Target, thioredoxin from Pseudomonas: MSVQVAGTQQDYRAAINRKGIVVVEVFREGSSASRAVTEYVEKWAVEEQKVAFLRVPLALVKDDPTTFNHVASAPTICYFKDGKCVLEVLGNYSTSNWFKDKLRDVDAQA

Starting minibinder: MSEEEKLDLLEVARRVNAGEGLVKFEVADPEKMREQLREVMRYLRERGKTEELRAVEAFYRFLQ

Predicted structure:
């Protein structure tokens, strides 16, 4: 099953407003760096059934600094917990387990 | 990096420097990001964008 893509700011605000963790991939259309992260996120979403996943175009995110404080570039992975963004991770990385390690850290937070 | 990508990183630098929000911000590959920021700094220096250059330099130091 493909990870859903938000079409509007209201779409992603509704998707993140839940109990538990939502992993958001902020992406730039046509970018090879974003595409590499997207491929990782799609596989990760199949493996990680207790966490929700969402993909959001950078253009929507840049205009909403209240929701995404520092996010103005892609690819960026954002971790929302109980409706609040708790971690923003900037960059495209070849080491795929880094994002999963950060999920464990976010999950462990009080 | 494209010009758009360089300007996007300038905007990240400005937001991080402002210290807004309570959200943790990380760079997953700091060495790679430093390389990219050096390219952005060179781009801004060549064009005399002094204020912008200072912002990116501050972000660069943040990653040290």
């Amino acid at each position: 099953m493909s990870v859903q893509v938000a079409g509007t700011q209201q779409d992603y605000r509704a998707a993140i407003n839940r109990k538990g963790i939502v992993v958001v991939e902020v992406f730039r259309e046509g970018s090879s760096a974003s595409r590499a992260v997207t491929e990782y996120v799609e596989k990760w979403a199949v493996e990680e059934q207790k966490v929700a996943f969402l993909r959001v175009p950078l253009a929507l995110v840049k205009d909403d600094p209240t929701t995404f404080n520092h996010v103005a570039s892609a690819p960026t992975i954002c971790y929302f917990k109980d409706g609040k963004c708790v971690l923003e991770v900037l960059g495209n990385y070849s080491t795929s387990n880094w994002f999963k390690d950060k999920l464990r850290d976010v999950d462990a937070q009080a | 990096m494209s010009e758009e990508e360089k300007l996007d990183l300038l905007e990240v630098a400005r937001r991080v420097n402002a210290g807004e929000g309570l959200v943790k911000f990380e760079v997953a590959d700091p060495e790679k990001m430093r390389e990219q920021l050096r390219e952005v700094m060179r781009y801004l220096r060549e064009r005399g964008k002094t204020e912008e250059l200072r912002a990116v330099e501050a972000f660069y130091r943040f990653l040290q």

All structures and outcomes here come from computational prediction, and real binding may differ.

## Round 1: K24P

Q: The starting design is the template, the best so far. Its K24 forms backbone hydrogen bonds with target V86 and E88 and touches L87. What does K24P do?

A: The variant is predicted to bind much more weakly. P24 holds no lasting contact, binder V12 leaves target S73, and binder E4 meets target R28. Proline lacks a backbone NH, which probably breaks the pairing between binder and target strands.

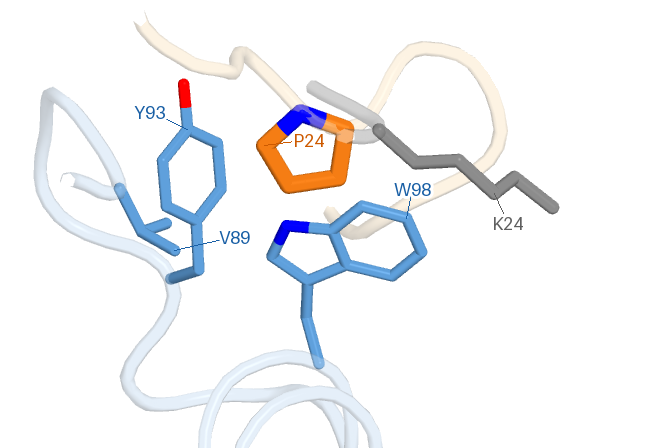
K24P near target V89, Y93 and W98, with the old binder overlaid on the new pose (old side chain gray, new orange, target residues blue). In every panel, a dashed line is a polar contact in that particular model; only those that persist from model to model count as bonds in the text.

## Round 2: D8L, F25H, A28D

Q: Binder D8 forms salt bridges with target R28 and K62, F25 rests against H70 and L90, and A28 contacts L90, Y93 and W98. How do D8L, F25H and A28D fare?

A: Predicted binding is far weaker, with no reliable pose. Removing a paired charge and making two hydrophobic contacts polar could each hurt, but their effects cannot be separated.

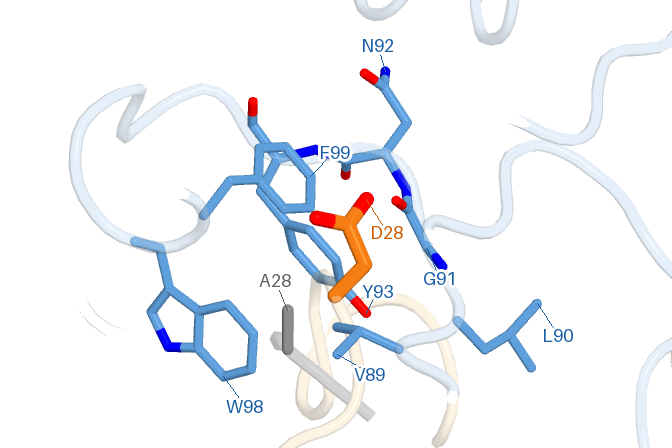
A28D near target L90, Y93 and W98, overlaid on the template's pose.

## Round 3: E4D, V23F, D29P

Q: Binder V23 sits against target N69 and C85 through E88, E4 grazes R28, and D29 has no stable partner. What follows from E4D, V23F and D29P?

A: Much weaker binding is predicted, and the binder's placement is uncertain. Phenylalanine may be too bulky for position 23, though proline could also distort the loop at 29.

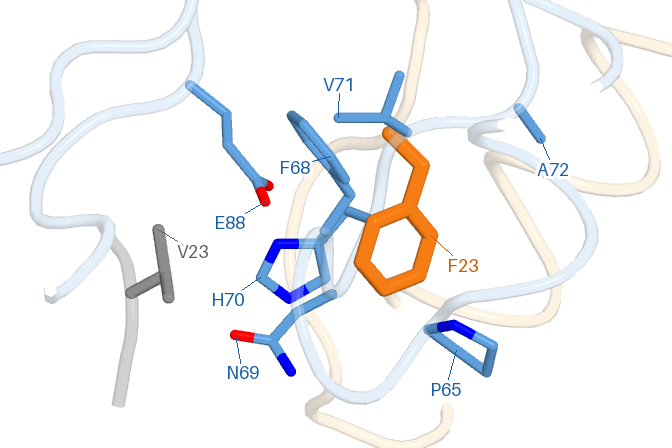
V23F near target F68, N69, H70 and E88, overlaid on the template's pose.

## Round 4: E26N

Q: Binder E26 pairs its backbone with target E88 and L90, touches L87 and forms a salt bridge with K102. What about E26N?

A: This variant is expected to bind far more weakly, and no dependable complex emerges. Shorter and uncharged, asparagine cannot make the salt bridge, and it is generally less suited to a strand.

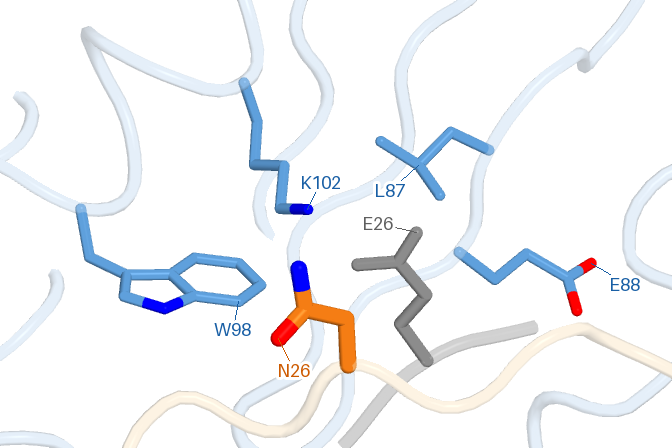
E26N near target L87, E88, W98 and K102, overlaid on the template's pose.

## Round 5: A28G

Q: Binder A28, in the loop after the strand, shares a backbone hydrogen bond with target L90 and touches Y93 and W98. What is the effect of A28G?

A: Predicted binding weakens sharply, leaving the pose in doubt. Glycine offers the aromatic rings no side chain and probably loosens the loop.

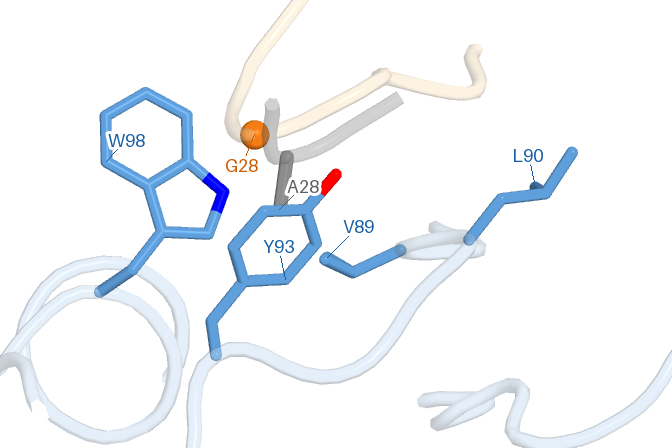
A28G near target V89, L90, Y93 and W98.

## Round 6: V23A, F25K

Q: Binder V23 lies against target N69 and the C85–E88 strand, and F25 against H70 and L90. What happens with V23A and F25K?

A: The pair is predicted to bind much more weakly, without a trustworthy pose. Lysine would put a charge where a ring covered target L90, a plausible cause, although neither change is isolated.

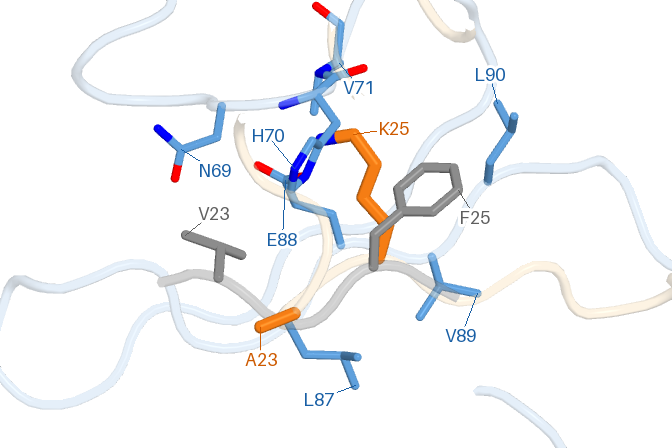
V23A and F25K near target N69, H70, E88 and L90, overlaid on the template's pose.

## Round 7: L9W, E20L

Q: Binder L9, in the first helix, only brushes target S73 and L90, while loop residue E20 makes no regular contact. Where do L9W and E20L lead?

A: They lead to far weaker predicted binding and no clear placement. The old contacts explain little. Tryptophan might crowd the interface, or leucine might alter the loop.

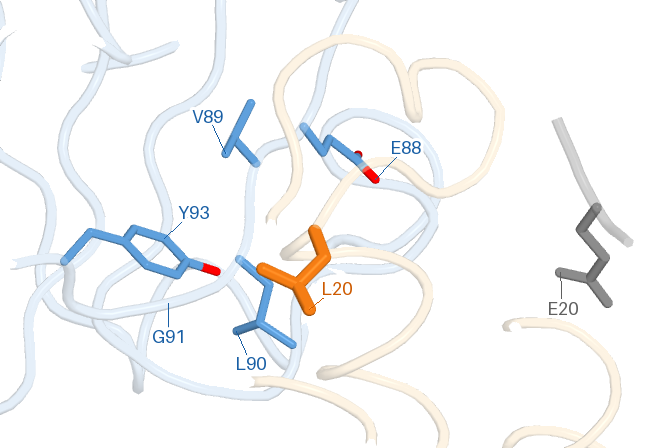
E20L near target E88, L90 and Y93, overlaid on the template's pose.

## Round 8: F25P

Q: Binder F25 sits mid-strand, contacting target H70 and L90. How does F25P compare?

A: It is expected to bind much more weakly. P25 keeps target L90 but loses H70, and binder V23 parts from target N69, C85 and E88. Proline probably bends the strand as well as removing the ring, so the damage spreads.

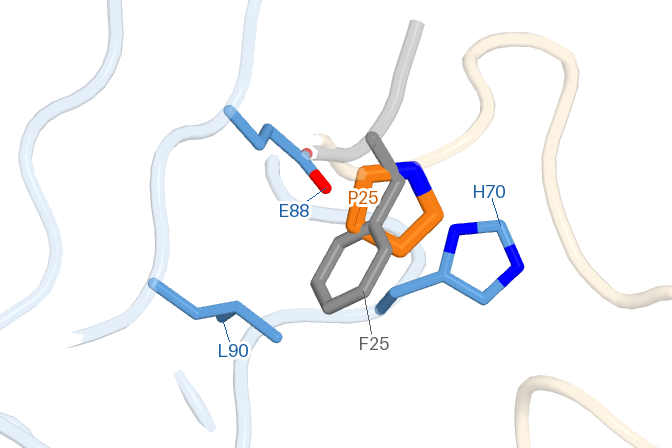
F25P near target H70, E88 and L90.

## Round 9: L22F

Q: Binder L22 lies in the loop before the strand, with no lasting target contact. What comes of L22F?

A: Predicted binding is about the same, and the template stays. F22 finds no partner either, so the extra bulk presumably stays clear of the target.

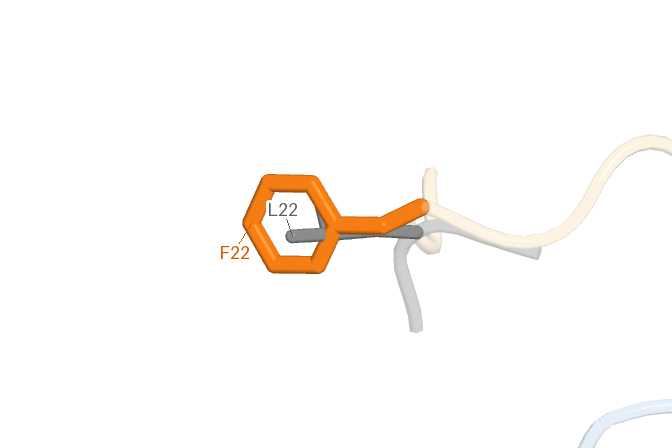
L22F, with no target residue close enough to draw.

## Round 10: R15I

Q: From the first helix, binder R15 hydrogen-bonds to the backbone of target K62 and V71 and leans on H70. What does R15I bring?

A: The design is predicted to bind far more weakly and has no settled pose. Isoleucine lacks arginine's reach and hydrogen-bond donors, so a tether to the target's backbone is probably lost.

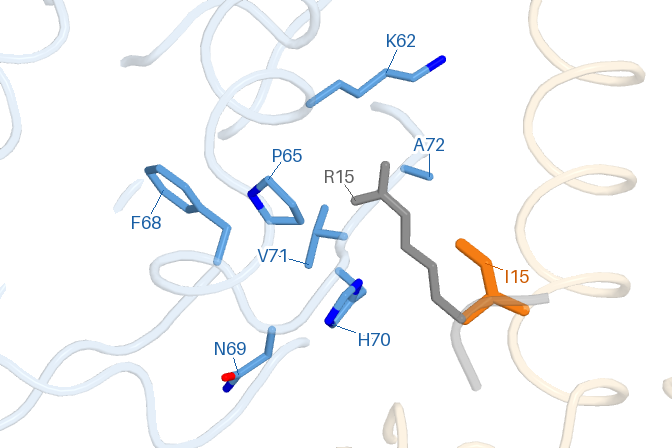
R15I near target K62, H70 and V71.

## Round 11: A28L

Q: Binder A28 touches target Y93 and W98 and bonds to the L90 backbone. What happens with A28L?

A: The variant is predicted to bind more tightly and becomes the template. L28 contacts target V89, Y93, W98 and K102, with a backbone hydrogen bond to Y93 replacing the one to L90. Binder V27 now touches target L90. Leucine appears to fill a hydrophobic hollow that alanine only partly occupies and glycine leaves empty.

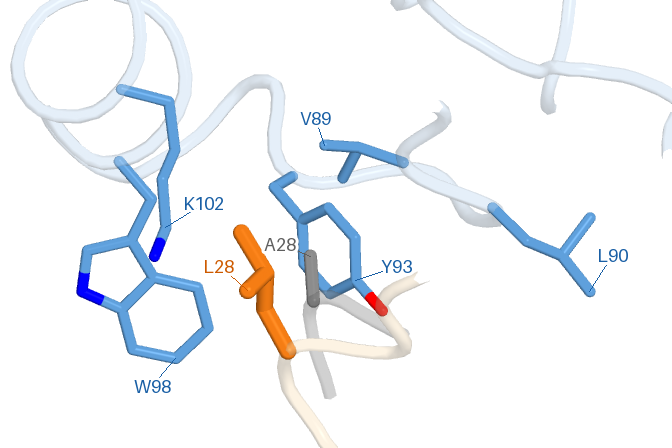
A28L near target V89, Y93, W98 and K102.

## Round 12: E4Q, D8A

Q: Binder E4 skims target R28, while D8 forms salt bridges with R28 and K62 and touches S73. How do E4Q and D8A fare?

A: Binding is predicted to be much weaker, and the pose is unreliable. Both changes remove negative charge facing a positive patch. D8 is the likelier loss given its contacts, but it is not changed alone.

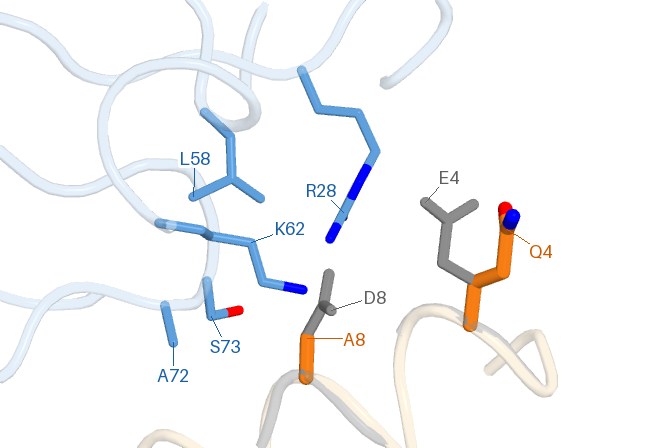
D8A and E4Q near target R28, K62 and S73, overlaid on the template's pose.

## Round 13: E20D, F62R

Q: Neither binder E20, in the loop, nor binder F62, in the third helix, has a steady partner on the target. What do E20D and F62R do?

A: Together they are predicted to bind more tightly, and both enter the template. Neither new residue holds a target contact, though binder V23 gains one with target H70. The contacts do not readily explain the gain, which may come through the binder's own shape.

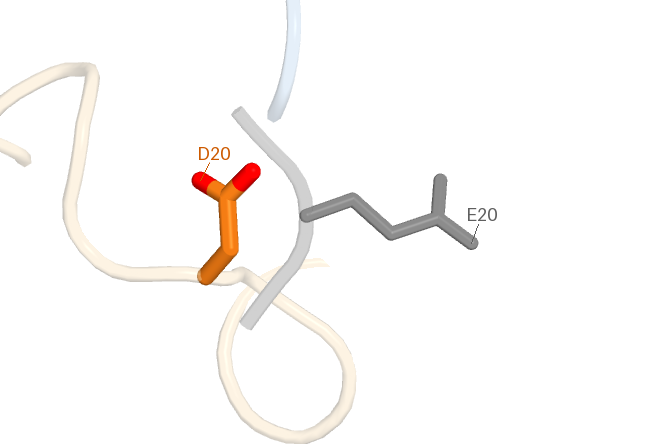
E20D, with the old binder overlaid on the new pose and no target residue close enough to draw.

## Round 14: D20E, L22V, Q36E

Q: Binder D20 and L22 in the loop and Q36 in the second helix all lack stable target contacts. What results from D20E, L22V and Q36E?

A: Predicted binding hardly changes, so the template stands. E20 gains a backbone hydrogen bond to target H70, V22 grazes N69, and E36 stays unengaged. Binder E4 forms a salt bridge with target R28, and binder V23 trades target H70 for L87. The gains and losses may cancel out.

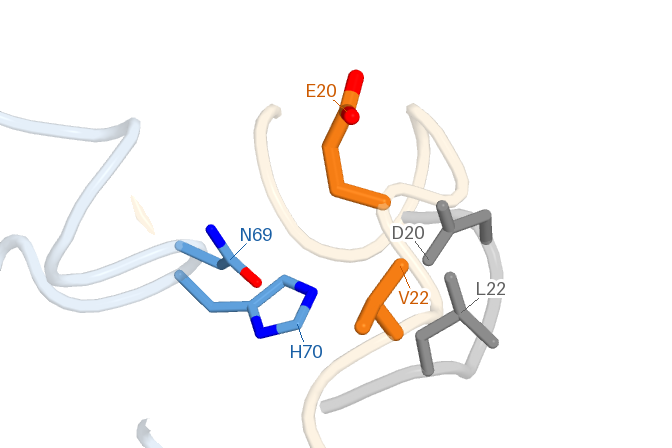
D20E and L22V near target N69 and H70.

## Round 15: D20E

Q: Binder D20 has no consistent contact with the target. What does D20E do by itself?

A: Far weaker binding is predicted, with no credible pose. The contacts offer no explanation. Glutamate is tolerated here in the starting design and in round 14, so its effect seems to depend on other residues.

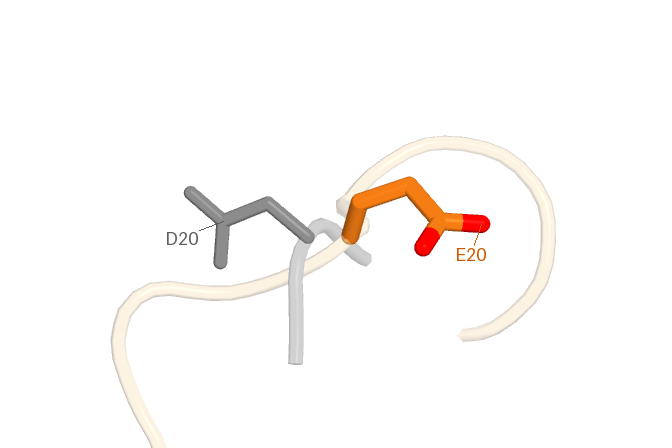
D20E, with no target residue close enough to draw.

## Round 16: D20E, L22V, V23A

Q: Binder V23 now touches target N69, H70, C85 and E88, while D20 and L22 are unengaged. What about D20E, L22V and V23A?

A: This combination is predicted to bind more tightly and becomes the template. E20 makes a backbone hydrogen bond to target H70, and V22 and A23 each make one to N69. A23 also nestles against N69, C85, V86 and E88, while binder K24 loses target L87.

Smaller side chains may let the loop approach more closely. The contrast with round 14 points toward V23A, though position 36 also differs. Alanine's fit here makes F25K the likelier culprit in round 6.

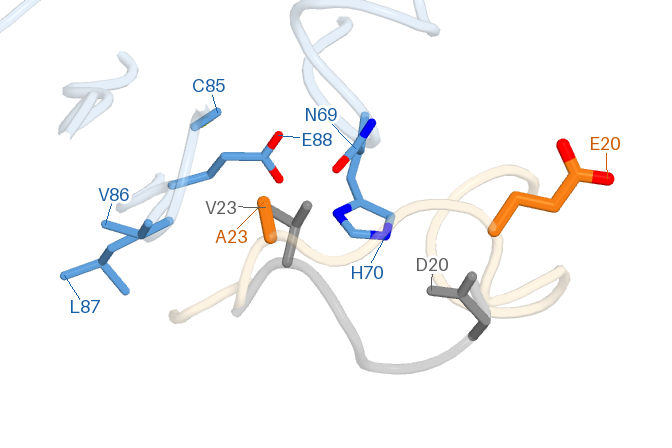
V23A and D20E near target N69, H70, C85 and E88.

## Round 17: R15K, A23V, K24P

Q: Binder R15 bonds to the backbone of target K62 and V71, A23 sits against N69 and the target strand, and K24 pairs with V86 and E88. What follows from R15K, A23V and K24P?

A: The variant is expected to bind much more weakly. K15 keeps only its contact with target H70, and V23 and P24 disengage. Binder E20, V22 and V27 also lose their contacts, while E4 touches target R28. K24P alone is costly in round 1 and could suffice, though the other changes may contribute.

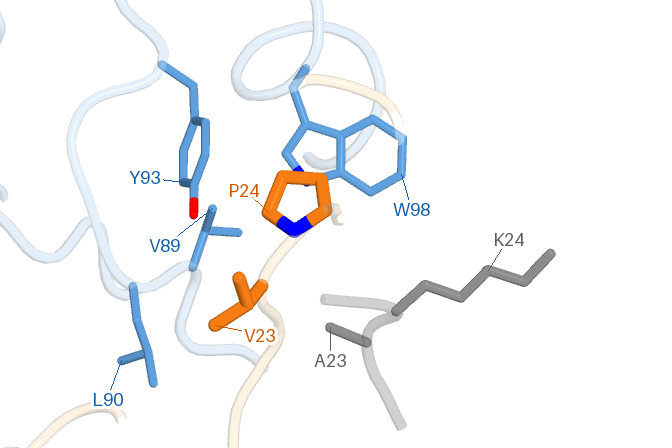
A23V and K24P near target V89, L90, Y93 and W98, with the old binder overlaid on the new pose.

## The resulting design

The best design comes from round 16 and is predicted to bind far more tightly than the start, with a confidently modelled interface. It carries L22V, V23A, A28L and F62R, with position 20 back to glutamate.

Final sequence: MSEEEKLDLLEVARRVNAGEGVAKFEVLDPEKMREQLREVMRYLRERGKTEELRAVEAFYRRLQ

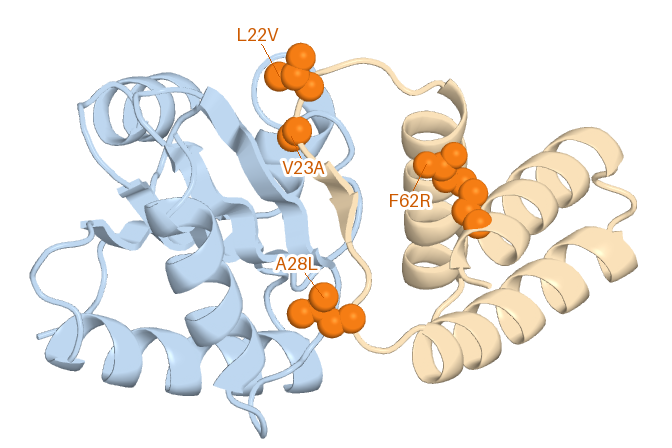
The whole final complex, with the target pale blue, the binder pale orange and side chains that differ from the start as orange spheres.

## What this target wants

The predictions favor a binder strand at positions 24–26 that pairs with target V86, E88 and L90, with no proline at 24 or 25. They favor phenylalanine at binder 25 against target H70 and L90, and glutamate at 26 for target K102. Binder 28 does best with leucine, reaching target V89, Y93 and W98, while glycine there fares poorly.

On the binder's first helix, the predictions favor keeping the acidic E5 and D8 opposite target R28, with D8 also reaching K62, and arginine at 15 for the target's backbone. The preferred binder loop combines E20, V22 and a small A23 beside target N69 and H70. That preference applies to the set, since D20E alone is predicted to weaken binding greatly.